Ranking minibinder variants against an Mrr domain protein

The target is a bacterial restriction endonuclease type IV Mrr domain-containing protein.

Target sequence: MTAPIPSSAKKHKTGQPFRNAASFGKRIEYWIIGEMLKEGLDVYVPLVDDDAIDAVIRRKDGTFITVQIKARSKNVGERTAALFAAIPHELRDNYWFVFYSERMNMKWIMTSDEFIENSHQNMSGKNKDKRSIWFNGRKKDKATGKMIEYCKKQFEKYIAPDYRRLKSNP

Starting binder sequence: QSEEERAEAEDQGKFITKNMFDYDDVEKAELLASYIDEDEGILYFRARVTDEDGNVSIENEEAYLEDDRSR

Nothing here is measured: every structure and every effect on binding is a computed prediction.

1. The binder's loop residue D68 forms a salt bridge with target K70. What does D68V do to the starting design? Result: The predicted loss is large, and the binder can no longer be placed reliably on the target. Valine has no charge to offer the lysine, which suggests that a polar contact here helps anchor the loop. The starting design remains the running best.

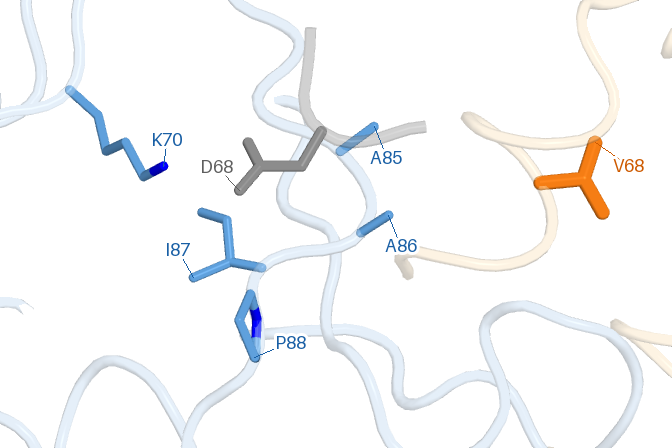
D68V near target K70, A85 and A86, with the old side chain in gray, the new one in orange and target residues in blue. In every panel, a dashed line is a polar contact in that particular model; some don't hold up in repeat predictions, and the text doesn't count them.

2. Binder loop residue D24 shares a backbone hydrogen bond with target R138 and rests against K139. In the binder's third strand, A63 grazes target P6 and Y64 lies against target A9. How does a candidate with D24N, A63L and Y64Q fare? Result: It scores about level with the running best and is set aside. In a shifted pose, N24 keeps only the K139 contact, L63 reaches target L83 and W134, and Q64 has no stable partner. The added hydrophobic contact may offset both these losses and the approach of binder R71 to the similarly charged target K26.

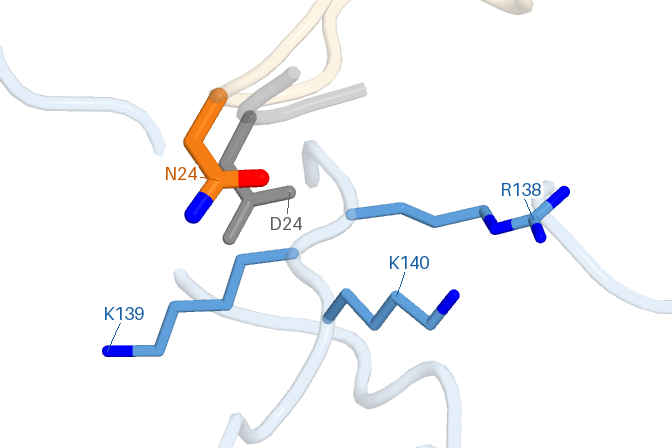
D24N beside target R138, K139 and K140.

3. In the binder's third strand, N60 has no lasting contact and A63 skims target P6, while loop residue E66 brushes target R72, A85, A86 and N127. What follows from N60V, A63I and E66N? Result: Predicted binding is essentially unchanged, so the running best stands. The binder moves, setting I63 against target T80 and giving N66 a backbone hydrogen bond to target R72, while V60 stays unengaged. Binder D67 and D68 also meet target A71 and S73, respectively. The contacts do not explain why this brings no benefit.

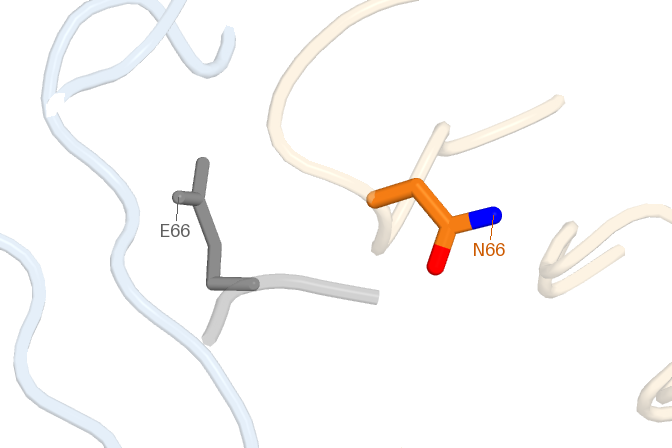
E66N, with no target residue close enough to draw.

4. F15, in the binder's first helix, nestles among target L83, H120, S132 and W134. Binder loop residues E66 and R71 make only glancing contacts, near target R72 and N20, respectively. Where do F15Q, E66S and R71F leave the design? Result: The candidate scores below the running best and is dropped. No dependable pose emerges. Removing an aromatic ring from a largely hydrophobic site is the likeliest cause, although the replacements are not tested separately.

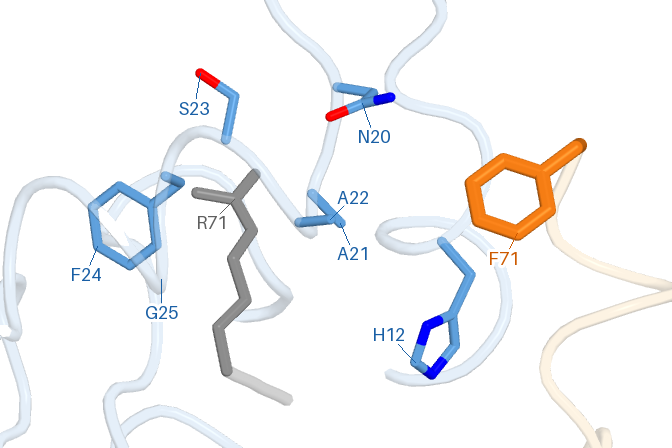
R71F near target N20, A21, A22 and F24.

5. On the binder's first helix, N19 touches target W134 and hydrogen-bonds to K152, and M20 leans on target R79. Binder strand residue E62 meets target P4. What is expected of N19F, M20Q and E62I? Result: They are predicted to diminish binding greatly and are not kept. The bound arrangement is uncertain. Phenylalanine cannot reproduce asparagine's side-chain hydrogen bonding, and glutamine is more polar than methionine, so either could contribute.

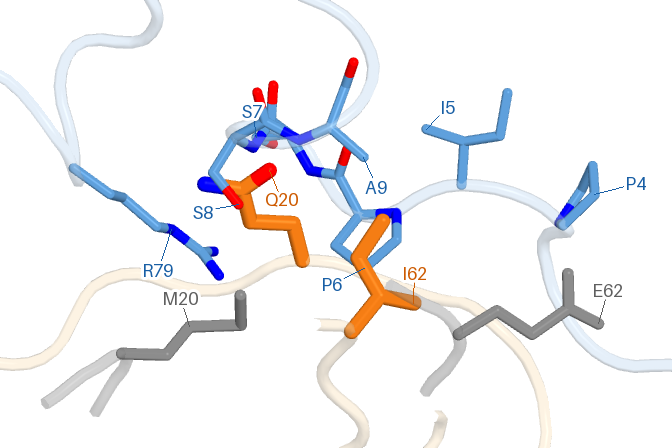
M20Q and E62I with target residues including P4, P6 and R79.

6. Binder helix residue E8 lies against target S124 and G125, with a backbone hydrogen bond to S124. Binder F15 fills the site beside target W134, and strand residue N60 lacks a regular partner. How do E8T, F15H and N60S compare? Result: This candidate is predicted to bind far more weakly and is discarded. Its placement is unreliable. Histidine is smaller and more polar than phenylalanine, so this result, like the one involving F15Q, may reflect a need for a hydrophobic ring.

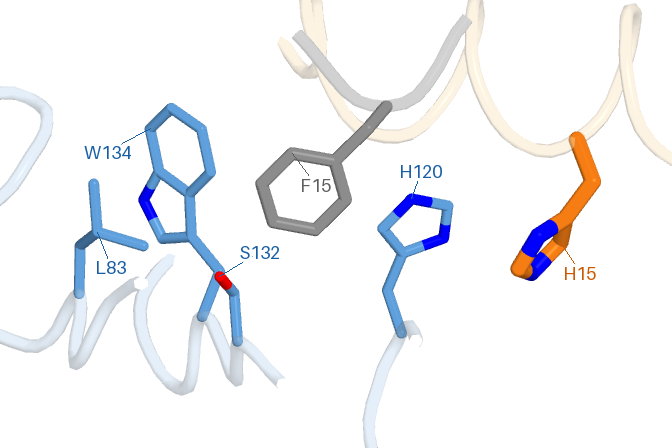
F15H among target L83, H120, S132 and W134.

7. G41, in the binder's second strand, makes no consistent contact with the target. What happens with G41Q? Result: A large predicted gain makes this candidate the running best. Q41 lies along target K126 and hydrogen-bonds to N127. The pose adjusts, and binder Y23 trades its hydrogen bond to target R79 for packing against it. This lone replacement earns the credit, probably because glutamine can reach a polar target loop that glycine cannot.

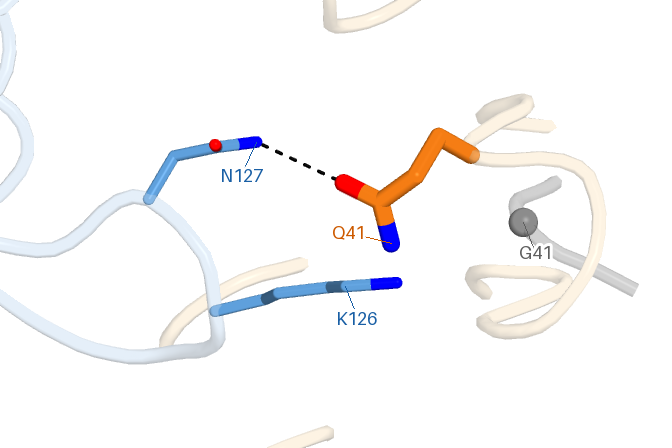
G41Q beside target K126 and N127.

8. I16, in the binder's first helix, presses against target W134. With Q41 now in place, what is the effect of I16S? Result: The candidate scores far below the running best, so isoleucine stays. The prediction settles on no trustworthy pose. Serine's polar hydroxyl is probably a poor match for the tryptophan surface, and serine may also make the helix less stable.

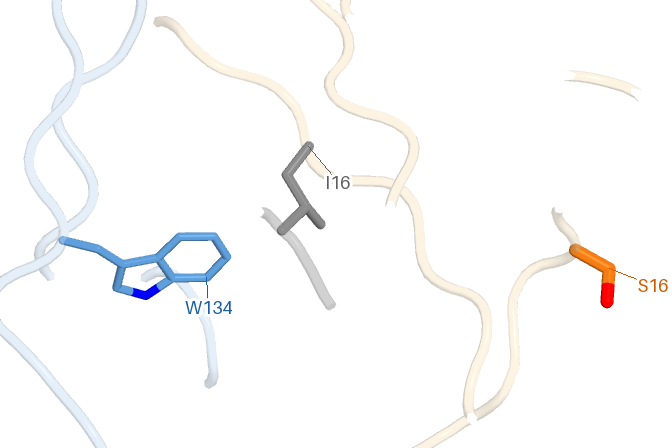
I16S next to target W134.

9. Binder helix residue A7 grazes target S124. In the binder's loops, D22 has a backbone hydrogen bond to target R138 and a close-packed salt bridge with K152, while E66 skims target A85, A86 and N127. What comes of A7S, D22A and E66K? Result: Together they are predicted to boost binding, and all enter the running best. S7 still only grazes S124, A22 keeps just the backbone bond, and K66 finds no regular partner. The benefit may be indirect, since new hydrogen bonds involving backbone atoms link binder D11 to target M123 and binder E38 to target K126.

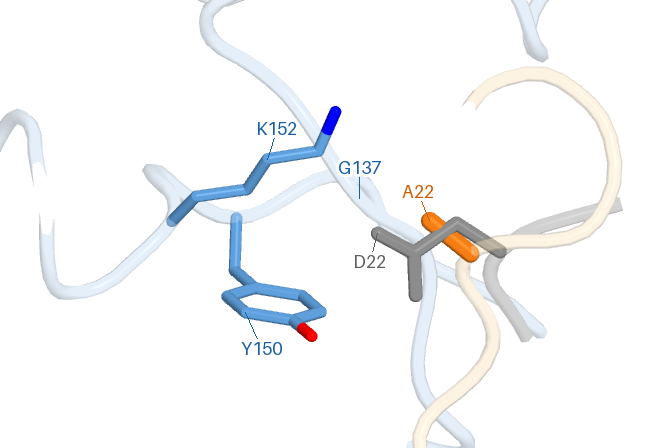
D22A near target G137, Y150 and K152.

10. Binder helix residue E8 contacts target S124 and G125. In the binder's loops, Y23 rests on target R79, R138 and M147, and R69 sits near the like charge of target K70. How does the design respond to E8Y, Y23D and R69F? Result: It is predicted to bind much more weakly, and the running best holds. In an altered pose, Y8 engages target N122 and N127 and F69 meets target V76, but D23 hardly reaches the target. Binder E38 and Q41 also lose their hydrogen bonds to target K126 and N127. These losses plausibly outweigh the new aromatic contacts.

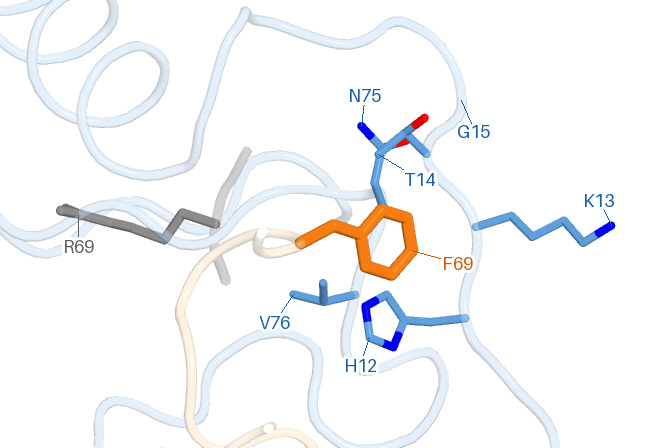
R69F with target residues including H12, N75 and V76.

11. On the binder's first helix, Q12 hydrogen-bonds to target N122 and I16 touches target W134. Binder loop residue A22 pairs its backbone with that of target R138. What do Q12Y, I16A and A22E bring? Result: The candidate is predicted to bind more tightly and becomes the running best. Y12 both bonds to and packs against N122, A16 still touches W134, and E22 exchanges the backbone bond for a salt bridge with target K152. As the pose shifts, binder S7 and E8 gain hydrogen bonds while D11 and D24 each give one up. No replacement can be credited alone, but tolerance of alanine suggests that small size was not the main problem with I16S.

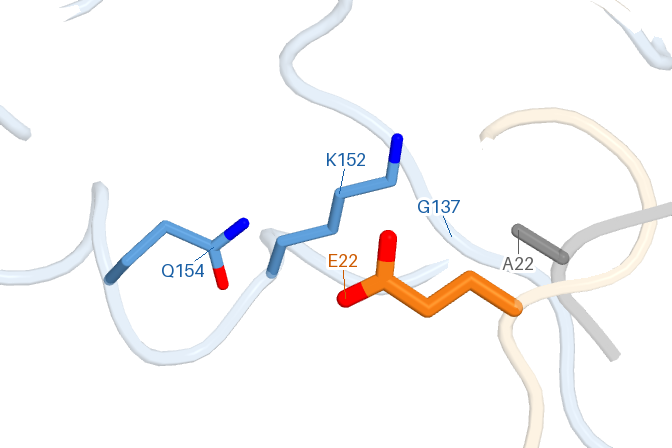
A22E near target G137, K152 and Q154.

12. Binder loop residue D67 forms salt bridges with target K70 and R72, touches A71 and shares a backbone hydrogen bond with S73. How does D67I rank? Result: It falls far below the running best in predicted binding and is rejected. The complex has no well-defined arrangement. Isoleucine cannot pair with either positive side chain, so the aspartate appears to be an electrostatic anchor.

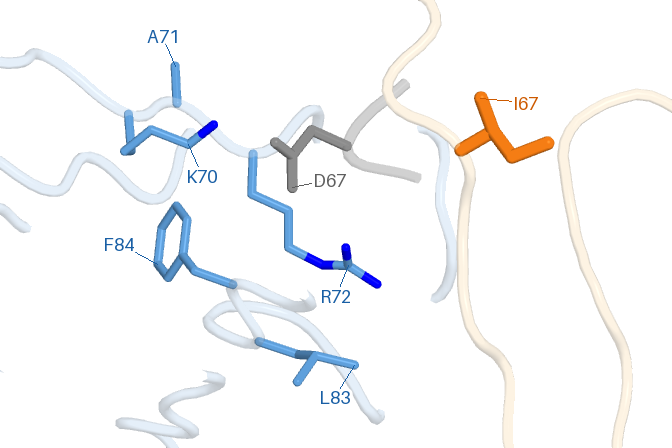
D67I beside target K70, A71 and R72.

13. In the binder's first helix, F15 contacts target L83, H120, S132, I133 and W134, and A16 also meets W134. Binder loop residue D24 brushes target K139. What is the outcome of F15W, A16W and D24W? Result: There is a predicted loss, and none is kept. W15 retains the same partners, W16 adds target L83, and W24 lies against target K139 and K140. The extra bulk may push the binder out of position: despite some new contacts, binder S7 and Y12 lose hydrogen bonds, and E38 loses its salt bridge with target K126.

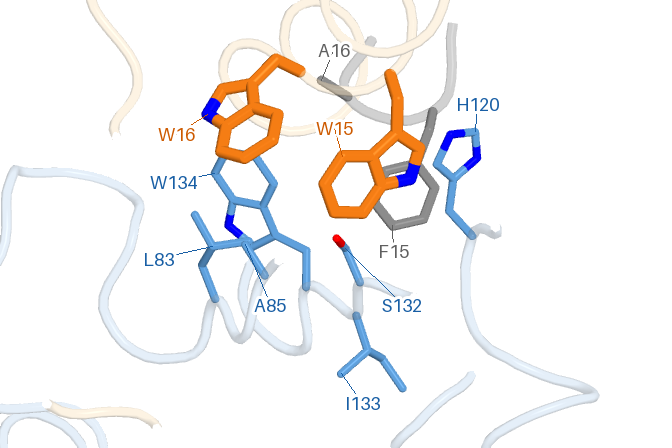
F15W and A16W among target L83, H120, S132, I133 and W134.

14. Along the binder's first helix, S7 hydrogen-bonds to target S124, E8 bonds to target S124 and N127 while touching G125, and A16 meets target W134. What changes with S7K, E8L and A16Y? Result: The set is predicted to diminish binding, leaving the running best in place. K7 disengages, L8 touches S124 and G125 without hydrogen bonds, and Y16 contacts target L83 and W134. In the shifted pose, binder F15 loses target L83 and I133, and binder D11 loses its bond to target H120. Crowding at position 16 and the missing helix bonds may outweigh bonds gained elsewhere.

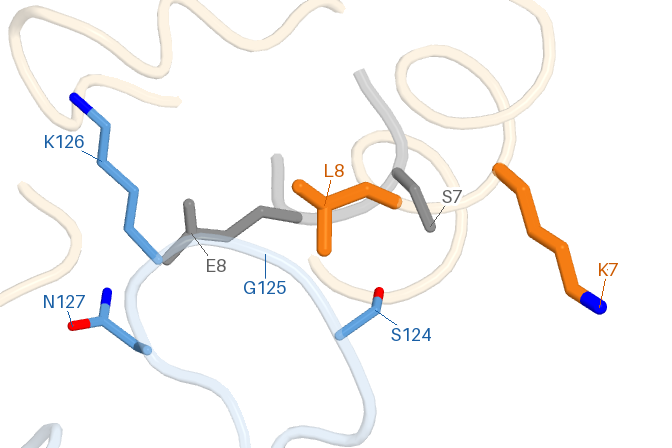
E8L and S7K beside target S124, G125, K126 and N127.

15. Binder helix residue E8 holds the target loop at S124, G125 and N127, and binder loop residue E22 pairs with target K152. In the binder's third strand, A63 lightly touches target T80, L83 and W134. How do E8K, E22I and A63I perform? Result: Much weaker binding is predicted, so the candidate is dropped. K8 only skims the loop and I22 has no stable partner, although I63 settles against T80 and W134. Lost hydrogen bonds at position 8 are a plausible cause, since the candidate with D22A managed without the K152 salt bridge.

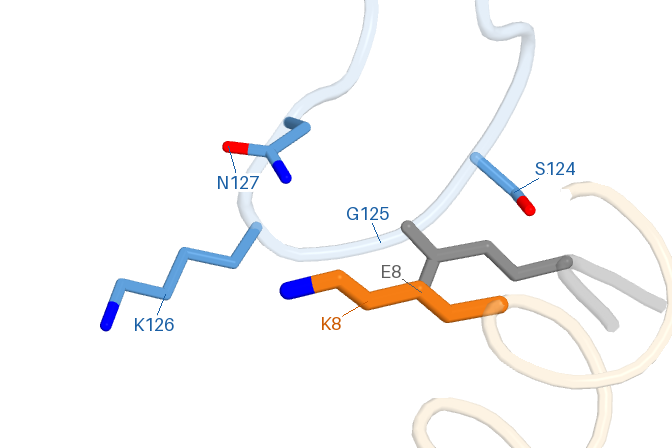
E8K near target S124, G125, K126 and N127.

16. On the binder's first helix, F15 occupies the site around target L83 and W134, and N19 touches W134 and bonds to target K152. Binder strand residue E61 forms a salt bridge with target R79. What results from F15V, N19I and E61N? Result: The predicted loss is large, and the running best is unchanged. No reliable pose is available. Each replacement removes something plausibly useful (an aromatic ring, a hydrogen-bonding amide, a negative charge), and their effects cannot be separated.

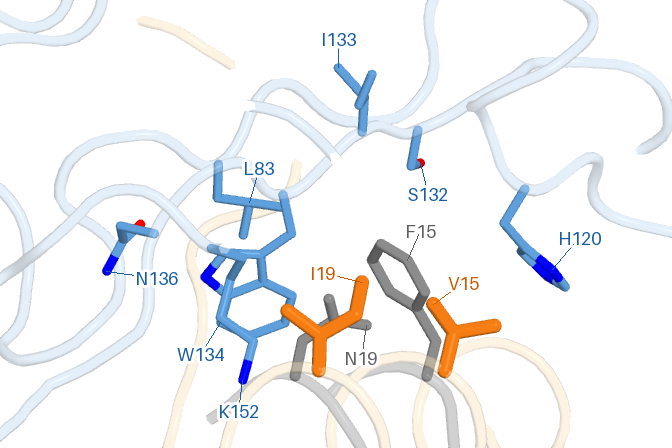
F15V and N19I with target residues including L83, H120, W134 and K152.

17. E62, in the binder's third strand, now makes only slight contact with target T80. What does E62A do? Result: The candidate scores about the same as the running best and is not adopted. A62 remains at the fringe of T80, and binder N19 gains a backbone hydrogen bond to target K152. The glutamate side chain seems to contribute little.

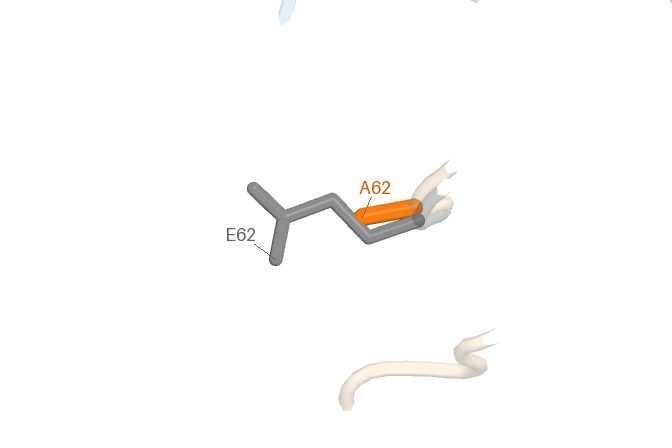
E62A, with no target residue near enough to show.

18. In the binder's first helix, E8 bonds to target S124 and N127, and Y12 bonds to and rests on target N122. Binder loop residue Y23 lies against target R138 and M147. Where does a candidate with E8Y, Y12Q and Y23D stand? Result: It scores below the running best and is not kept. Y8 bonds to and touches N127, but Q12 and D23 make only faint contacts. A new salt bridge between binder D25 and target K142 apparently cannot compensate. E8Y and Y23D also appear together in candidate 10, so neither can be blamed alone.

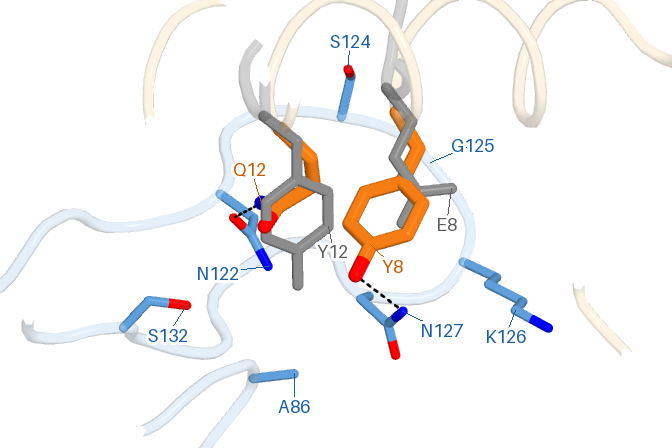
E8Y and Y12Q with target residues including N122, S124 and N127.

The best design overall is candidate 11, which is predicted to bind far more tightly than the start and has a confidently modelled interface. Relative to the start, it carries A7S, Q12Y, I16A, D22E, G41Q and E66K.

Final binder sequence: QSEEERSEAEDYGKFATKNMFEYDDVEKAELLASYIDEDEQILYFRARVTDEDGNVSIENEEAYLKDDRSR

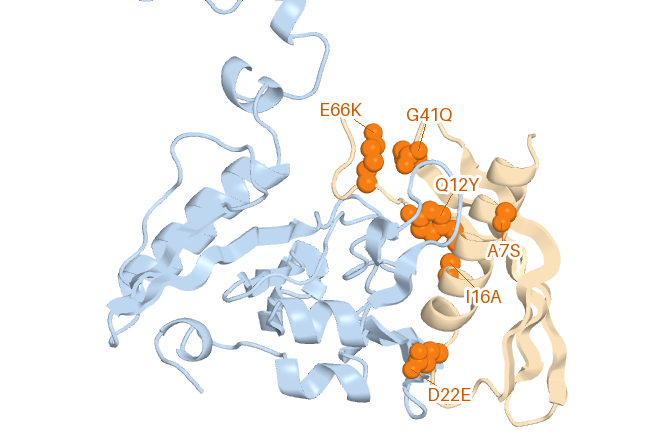
The whole final complex, with the target in pale blue, the binder in pale orange and side chains that differ from the start as orange spheres.

The predictions favor a binder whose first helix covers the hydrophobic patch around target L83 and W134, with phenylalanine at position 15 and a modest nonpolar side chain at 16. Around this core they favor hydrogen bonding: binder S7, E8, D11 and Y12 with the target stretch from H120 to N127, and binder N19 with target K152. Binder M20 adds packing against target R79 and W134, and the ring of binder Y23 covers target R138 and M147. Most of these preferences are inferred from contacts and grouped replacements.

Single replacements give the clearest support to glutamine over glycine at binder position 41, although Q41 is not a steady contact in the final pose, and to aspartates at 67 and 68, which face the target's K70 to S73 segment. Binder position 22 accepts alanine or an acidic residue, as does 62.

The predictions disfavor hydrophobic replacements for those two aspartates and serine at 16. With less certainty, they also disfavor smaller or more polar residues at 15, bulky rings at 16, hydrophobic residues at 19, aspartate at 23 and the loss of glutamate at 8. Added packing tends to bring no predicted gain when it comes at the cost of established polar contacts.